User: The target is a KEOPS complex subunit from Candidatus Bathyarchaeota, possibly a single domain of it: MQAKIHLNYLNEKTAEAIAQAVSPDNFKTPPGLHISTVRVNNRVITEIECDGKLSTFTATIDDLLFSASTAEKTVRTVKKF

The starting binder is an antibody Fv: VH: QVQLQESGPGLVKPSETLSLTCTVSGFSVSSYKLHWVRQAPGKGLEWLGVITPRGNTYYNTPFTSRLTISVDTSKNQFSLKLSSVTAADTAVYYCAREVNLGELHWGQGTLVTVSS VL: EIVLTQSPDFQSVTPKEKVTITCRASQSDDGITHWYQQKPDQSPKLLIKHTSQLESGIPSRFSGSGSGTDFTLTINSLEAEDAATYYCQQYEDGRVTFGQGTKLEIK

Predicted complex (target, then binder):
Amino acid sequence: MQAKIHLNYLNEKTAEAIAQAVSPDNFKTPPGLHISTVRVNNRVITEIECDGKLSTFTATIDDLLFSASTAEKTVRTVKKF
Amino acid sequence: QVQLQESGPGLVKPSETLSLTCTVSGFSVSSYKLHWVRQAPGKGLEWLGVITPRGNTYYNTPFTSRLTISVDTSKNQFSLKLSSVTAADTAVYYCAREVNLGELHWGQGTLVTVSS
Amino acid sequence: EIVLTQSPDFQSVTPKEKVTITCRASQSDDGITHWYQQKPDQSPKLLIKHTSQLESGIPSRFSGSGSGTDFTLTINSLEAEDAATYYCQQYEDGRVTFGQGTKLEIK
């Protein structure tokens, strides 16, 4: 099972902050799961390869999106200060 | 500290199998996508294929019938076999580690000459 | 199958000039572009990763940009040591493609 996830942002600084926050180095990955995240311009691109169960695959996608949403809220909070 | 070193015979006869090994240090072959790339003398870079941490392989289309890439995790090595070689297969062969989505870090390269 | 076409194939340049190398993909892609420098008898060396990000240890006179099918490597003030062959590369779905190369020489 494979997925490509593109997250688009208004500027490179936001995209870089999100890419760092959701980097695979910040997660424990179970066996059979391979995740890579990079920034390209204003986009954060994640590729996910999973040989395991569909439930592991979908949970990984959900965790990525949750981490991205959390990081987006943190970026907005810092800008208010 | 991260190193990739190609090794194998520098001369291979036509119709035989070209066999190379990449010995790595500073990382595990089971943790990264691993590539072979070649360069004929005076020519550009030609991607041959990749093996993933899970053992899946993707080969460049012209090589699908002749190319085998494999990993030996116990020796921390990965290998290239190219069957039925001709003079057109004379090249410097590079192994490379993929860090993030196509970002390649290269070995030193080894020249293989195909000649009678 | 993606074909990457670099321009120019060859350029003789004067030190301190600005040099621009282009890389065009044969079709609109979701691919990720990298740039390599190769000096004679050496392995390729990563310069620019992920379109525009400078690799650690690479001088700031190198920069990259682009999107869609058109990508550019720029050397803002050429140094003599920049005489080399430059390759663009795209990565997509586990596969790698290289441009044909651009050779820069110093006048």

Where does it sit?

Expert: Mostly across the target's strands. With each chain numbered sequentially, heavy-chain L101 lies against target S36, V38 and E47, and light-chain I32 against target V40 and I45. Salt bridges reach target K4, E49 and D51. All structures and binding effects here are model predictions, not experimental findings.

User: Is heavy-chain L101R + light-chain I32F harmful or helpful?

Expert: Very harmful, the predictions suggest. The variant cannot be placed reliably, so its contacts are unknown. Arginine brings charge to the nonpolar surface at target V38, and phenylalanine may crowd target V40 and I45; either could be responsible. The start remains the working design.

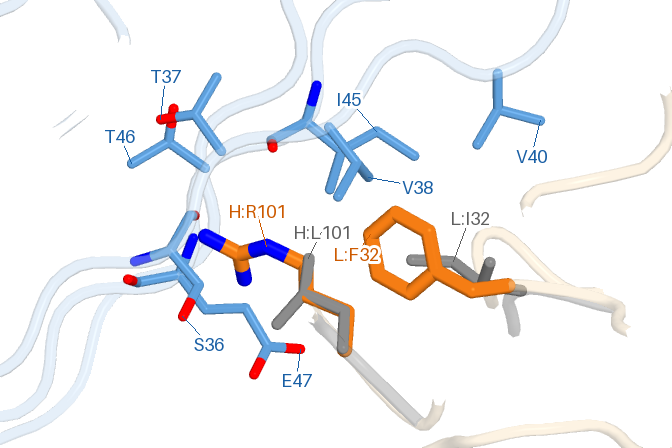
Heavy-chain L101R + light-chain I32F overlaid on the earlier pose near target V38, V40 and I45, with old side chains gray, new ones orange and target residues blue. These views use one predicted model apiece and draw its polar contacts as dashes; the discussion ignores those that don't recur across predictions.

User: Is heavy-chain Y58F + light-chain Y91E expected to increase affinity?

Expert: No; little change is expected, and neither swap is kept. Heavy-chain F58 lacks the hydroxyl that bonded to target Q2, while light-chain E91 leaves target E47 and only grazes K4. New contacts may compensate, including a salt bridge from heavy-chain K33 to target E47.

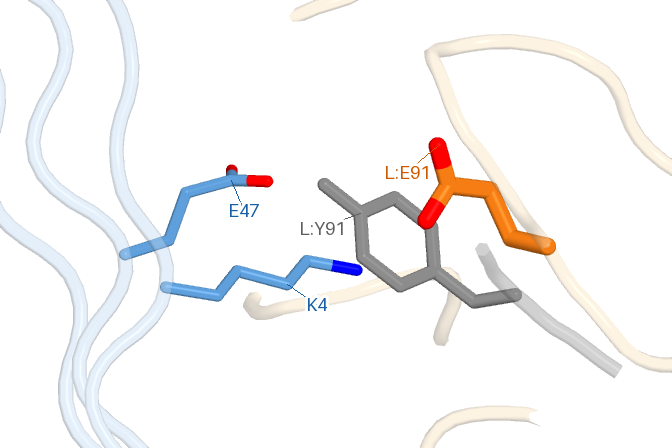
Light-chain Y91E with target K4 and E47.

User: Hypothetically, would light-chain T51Y + S52Y make binding worse or better?

Expert: Much worse, as modelled, so the pair is dropped. The small original CDR-L2 residues skim the target around N41. Two aromatic rings may not fit there, though no dependable structure emerges to show it.

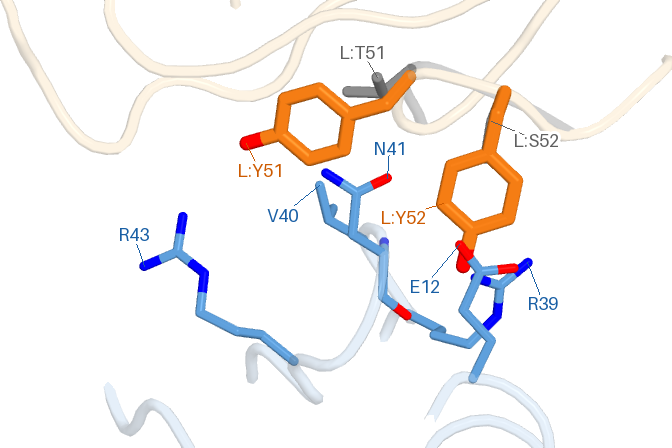
Light-chain T51Y + S52Y overlaid on the earlier pose near target R39, V40 and N41.

User: Any binding benefit from light-chain S52T + Y91F?

Expert: None. It's a large predicted liability, and the variant's placement is uncertain. Threonine adds a methyl near target R39 and N41, and phenylalanine removes the hydroxyl available to target E47. The variant with light-chain Y91E lost that hydrogen bond without harm, so its loss alone is a poor explanation.

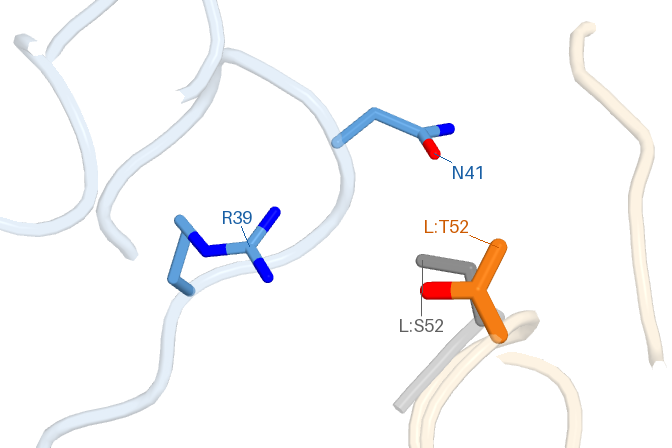
Light-chain S52T beside target R39 and N41.

User: Can you tell me whether heavy-chain Y58H + light-chain T51Y improves or worsens binding?

Expert: It sharply worsens predicted binding, leaving no trustworthy pose. Histidine may not reach target Q2 as tyrosine did. Both variants containing light-chain T51Y fare badly, which hints at crowding near target V40 and N41 without isolating that swap.

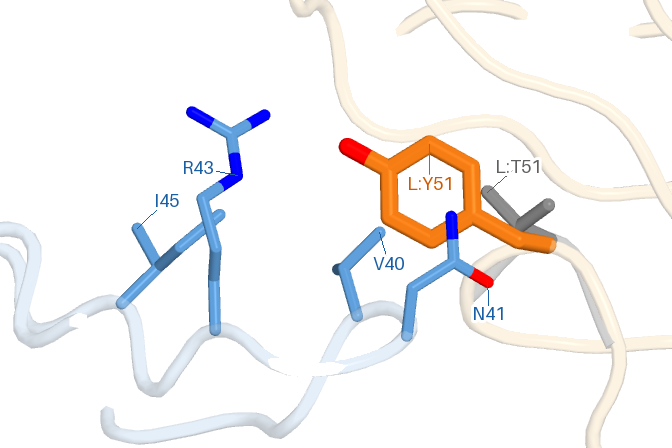
Light-chain T51Y overlaid on the earlier pose near target V40 and N41.

User: Is heavy-chain N56R + L101M harmful or helpful?

Expert: Helpful, by the predictions, and both swaps enter the working design. In CDR-H3, methionine keeps leucine's contacts with target S36, V38 and E47 and extends to T37, I45 and T46. Its long, flexible side chain plausibly follows the strand surface more closely. Heavy-chain R56 just brushes target Q2, while heavy-chain N100 gains hydrogen bonds to target S36 and the T37 backbone. Each swap's share is unknown.

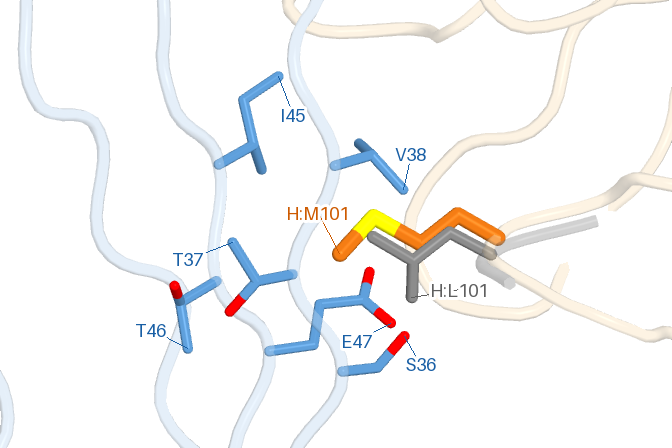
Heavy-chain L101M among target S36, V38, I45 and E47.

User: Is heavy-chain M101N + light-chain Y91N expected to increase affinity?

Expert: No; a large decrease is expected. No convincing bound arrangement emerges. Both original residues rest against target E47, and short, polar asparagines probably cannot cover the surface that methionine and tyrosine did.

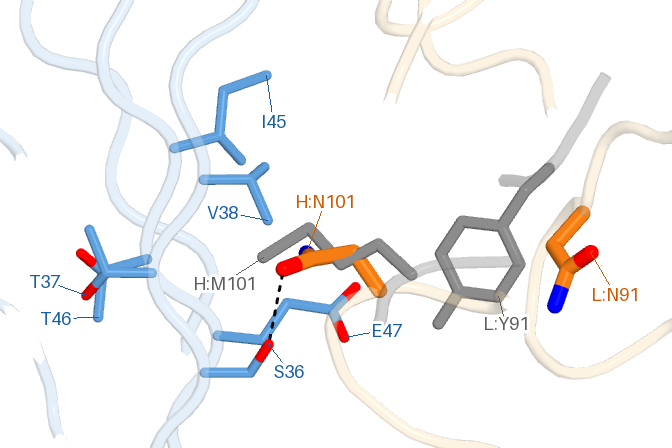
Heavy-chain M101N + light-chain Y91N with target V38, I45 and E47.

User: Would heavy-chain N100Q + M101L make binding worse or better?

Expert: Neither, in the model, so the working design stands. Glutamine holds the target T37 backbone but loses the bond to S36, and leucine gives up target T37, I45 and T46. A salt bridge from heavy-chain K33 to target E47 appears and may offset this. Leucine seems acceptable in this combination.

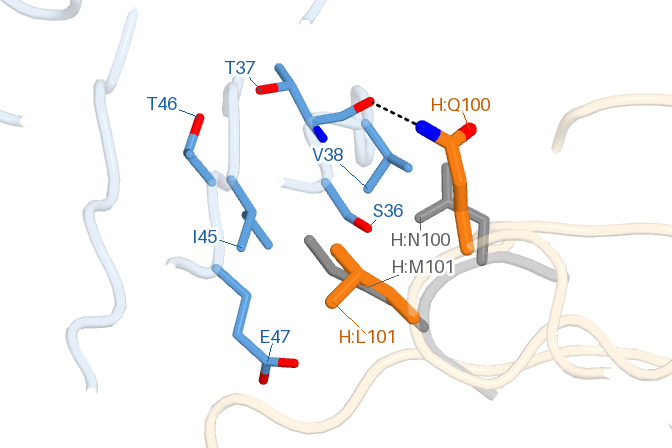
Heavy-chain N100Q + M101L with target S36, T37, V38 and E47.

User: Any binding benefit from heavy-chain N100Q + light-chain Q53R?

Expert: No predicted benefit, no harm. Heavy-chain Q100 bonds to target S36 but not to T37. Light-chain R53 trades a hydrogen bond to the target R39 backbone for a salt bridge with E16, while approaching R39's positive charge. Those effects may cancel, and neither swap is kept.

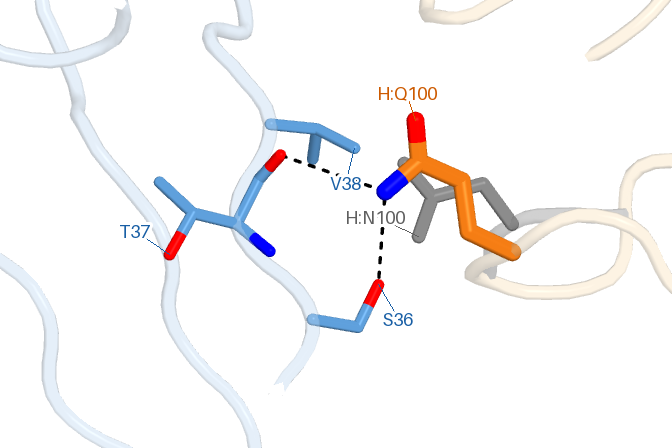
Heavy-chain N100Q beside target S36, T37 and V38.

User: Does heavy-chain M101I + light-chain S52A improve or worsen binding?

Expert: It worsens predicted binding, so both are dropped. Isoleucine reaches only target S36, V38 and E47, and neighbouring heavy-chain N100 loses both hydrogen bonds. Leucine covered the same residues without harm, so isoleucine's branching close to the backbone may be unsettling the loop. Light-chain A52 still skims target N41, but its missing hydroxyl could also matter.

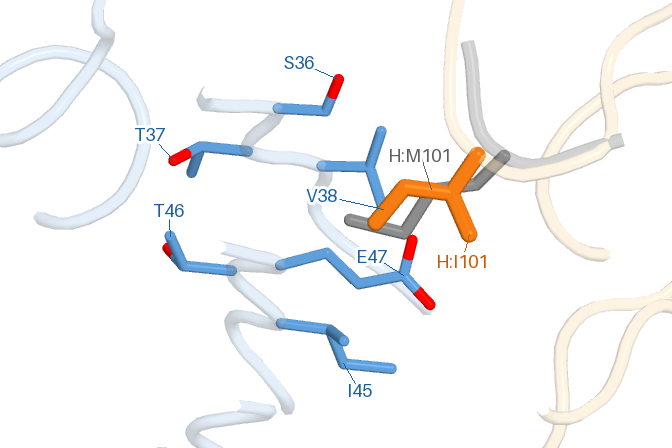
Heavy-chain M101I among target S36, T37, V38 and E47.

User: Is heavy-chain N100Q + light-chain G94Y harmful or helpful?

Expert: Helpful, as modelled, and both swaps carry forward. Glycine in CDR-L3 had no lasting contact, whereas tyrosine lays its ring against target Q2 and E47. Glutamine preserves asparagine's hydrogen bonds. Heavy-chain T52 also engages target E49, and heavy-chain K33 pairs with target E47, while light-chain D30 loses a salt bridge to target R43. The added aromatic surface is a plausible cause, though it is not tested alone.

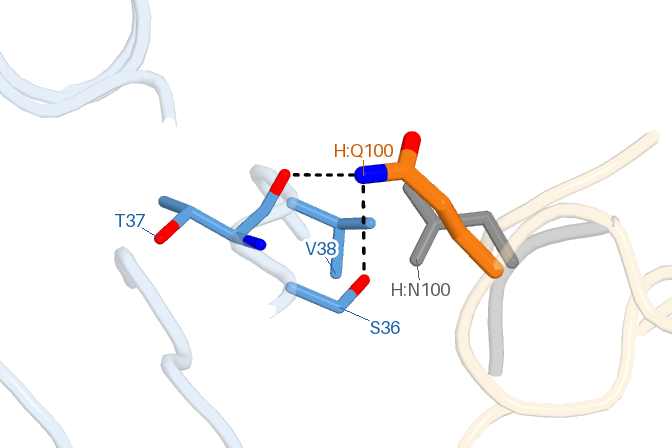
Heavy-chain N100Q with target S36, T37 and V38.

User: Is heavy-chain R54L + light-chain D29G expected to increase affinity?

Expert: Yes, an increase is expected, and the working design takes both. In CDR-H2, leucine gives up arginine's salt bridge to target D51 and a backbone hydrogen bond to E49, yet stays against G32, E49 and D51 and adds C50. Nonpolar fit may matter more than charge at this edge of the site. Light-chain G29 loses a faint contact with target R43, while adjacent light-chain D30 gains a salt bridge to target K4 and a hydrogen bond to H6. Glycine may free that loop to settle, so either swap could contribute.

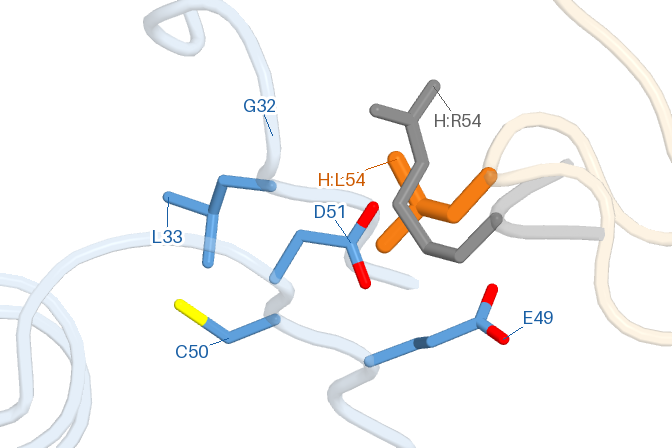
Heavy-chain R54L beside target G32, E49, C50 and D51.

User: Hypothetically, would heavy-chain L54I + R56G make binding worse or better?

Expert: Neither better nor worse, by the predictions, and the working design is unchanged. Isoleucine keeps leucine's contacts and adds target L33, suggesting that either nonpolar shape fits. Heavy-chain R56 only brushed target Q2 and E49, so there is probably little to lose with its side chain.

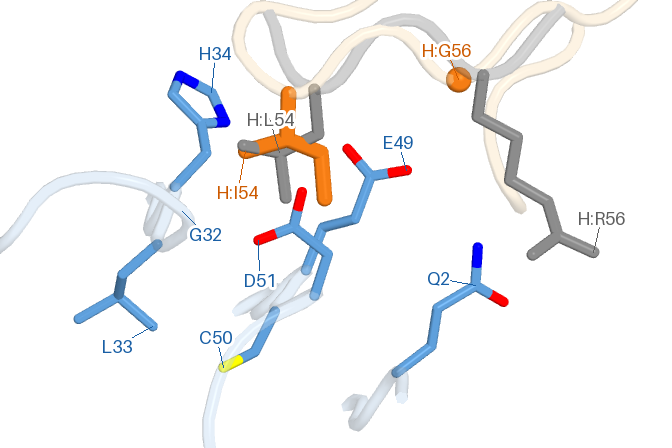
Heavy-chain L54I + R56G with target Q2, G32, L33, E49 and D51.

User: Any binding benefit from heavy-chain R56K + light-chain S52T?

Expert: No benefit or harm is predicted, and neither is kept. Lysine stays at the fringe of target Q2 and E49, as arginine did, and threonine grazes target R39 and N41. That tolerance casts suspicion on light-chain Y91F in the earlier pairing with S52T, although the surrounding design now differs.

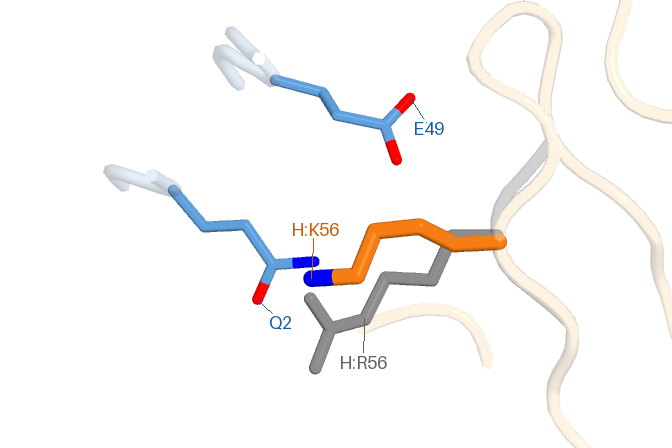
Heavy-chain R56K near target Q2 and E49.

User: Can you tell me whether heavy-chain S31Y + T52Y improves or worsens binding?

Expert: It worsens computed binding, so the pair is dropped. Heavy-chain Y31 makes no more of target H34 than serine did. Heavy-chain Y52 still leans on target E49 but loses threonine's hydrogen bond. Light-chain Y94 also comes away from target Q2 and E47, and heavy-chain L54 from target C50, which suggests that the extra bulk displaces useful neighbours.

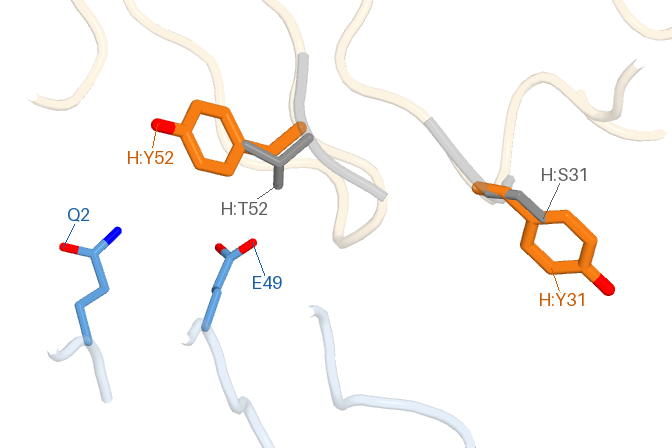
Heavy-chain S31Y + T52Y with target Q2 and E49.

User: Is heavy-chain R56T + light-chain S52N harmful or helpful?

Expert: Neither, according to the model, so the working design stands. Two marginal contacts give way to hydrogen bonds, from heavy-chain T56 to target E49 and from light-chain N52 to target E12. Such bonds at the rim may merely replace bonds to water.

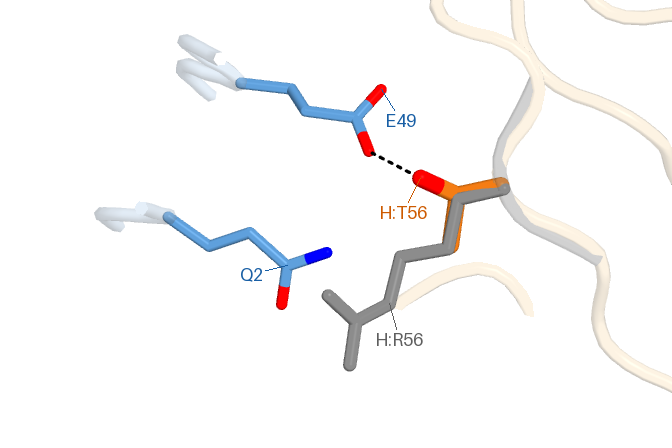
Heavy-chain R56T near target Q2 and E49.

User: Is heavy-chain L54K + M101S expected to increase affinity?

Expert: No; a decrease is expected, and neither swap is kept. Serine bonds to target S36 and still meets V38, but leaves I45, T46 and E47, which methionine covered. Lysine bonds to the target G32 backbone and trades C50 for L33, without forming a salt bridge to D51. The new polar contacts probably cannot repay the lost nonpolar packing.

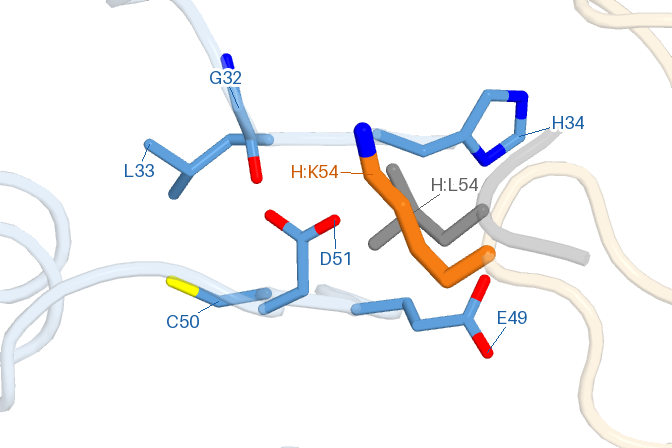
Heavy-chain L54K beside target G32, L33, E49 and D51.

User: Would heavy-chain T52N + Q100D make binding worse or better?

Expert: Neither, as predicted, so the working design stays. Asparagine keeps the hydrogen bond to target E49 with less packing. Aspartate holds target S36 and V38 but loses the T37 backbone. Heavy-chain Y58 and light-chain Y94 pick up contacts with target E49, which may make up the difference.

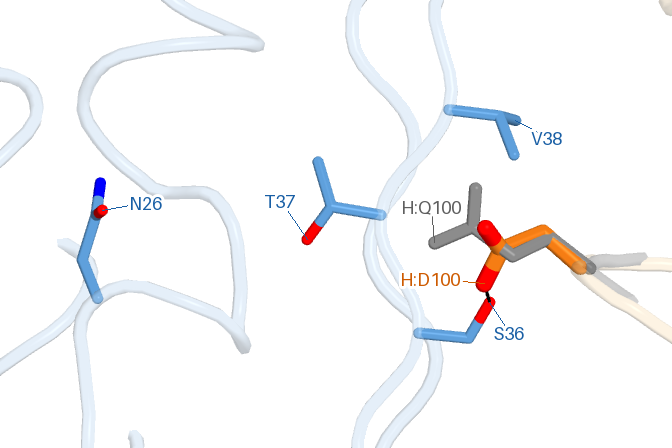
Heavy-chain Q100D with target S36, T37 and V38.

User: Which design comes out best overall?

Expert: The one carrying heavy-chain R54L + N56R + N100Q + L101M and light-chain D29G + G94Y. It is predicted to bind far better than the start, with a confidently modelled interface: VH: QVQLQESGPGLVKPSETLSLTCTVSGFSVSSYKLHWVRQAPGKGLEWLGVITPLGRTYYNTPFTSRLTISVDTSKNQFSLKLSSVTAADTAVYYCAREVQMGELHWGQGTLVTVSS VL: EIVLTQSPDFQSVTPKEKVTITCRASQSGDGITHWYQQKPDQSPKLLIKHTSQLESGIPSRFSGSGSGTDFTLTINSLEAEDAATYYCQQYEDYRVTFGQGTKLEIK

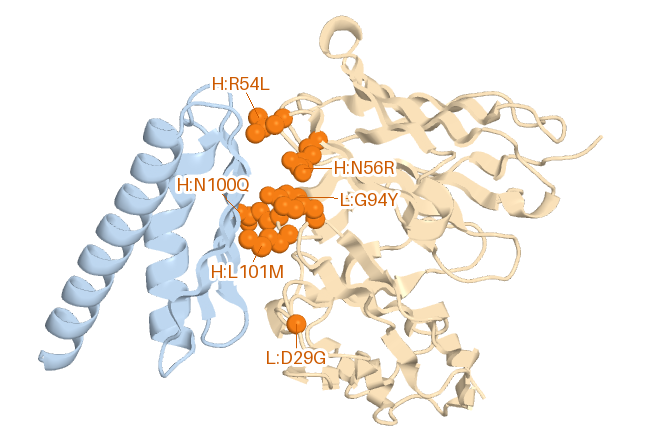
The whole final complex, with the target pale blue, the binder pale orange and side chains that differ from the start as orange spheres.

User: What does this target want from a binder?

Expert: The predictions favor nonpolar packing across the strands, bordered by polar contacts. At heavy-chain 101 they favor methionine lying over target V38, I45 and E47, with leucine tolerated. Heavy-chain 54 suits leucine or isoleucine near target G32 and C50, and light-chain 94 a tyrosine against target Q2 and E47. Light-chain Y91 is safest retained, though one variant tolerates glutamate there.

Around that core, heavy-chain 100 suits a polar side chain that can bond to target S36 or the T37 backbone, and heavy-chain 52 a small one that bonds to target E49. Heavy-chain K33 pairs with target E47, while acidic light-chain D30, E92 and D93 surround target K4. Heavy-chain 56 accepts a wide range of residues.

The predictions disfavor variants with arginine, isoleucine or a short polar residue at heavy-chain 101, and those with tyrosine at heavy-chain 52 or light-chain 51 and 52. Because every variant changes two residues, these preferences are inferred from pairs.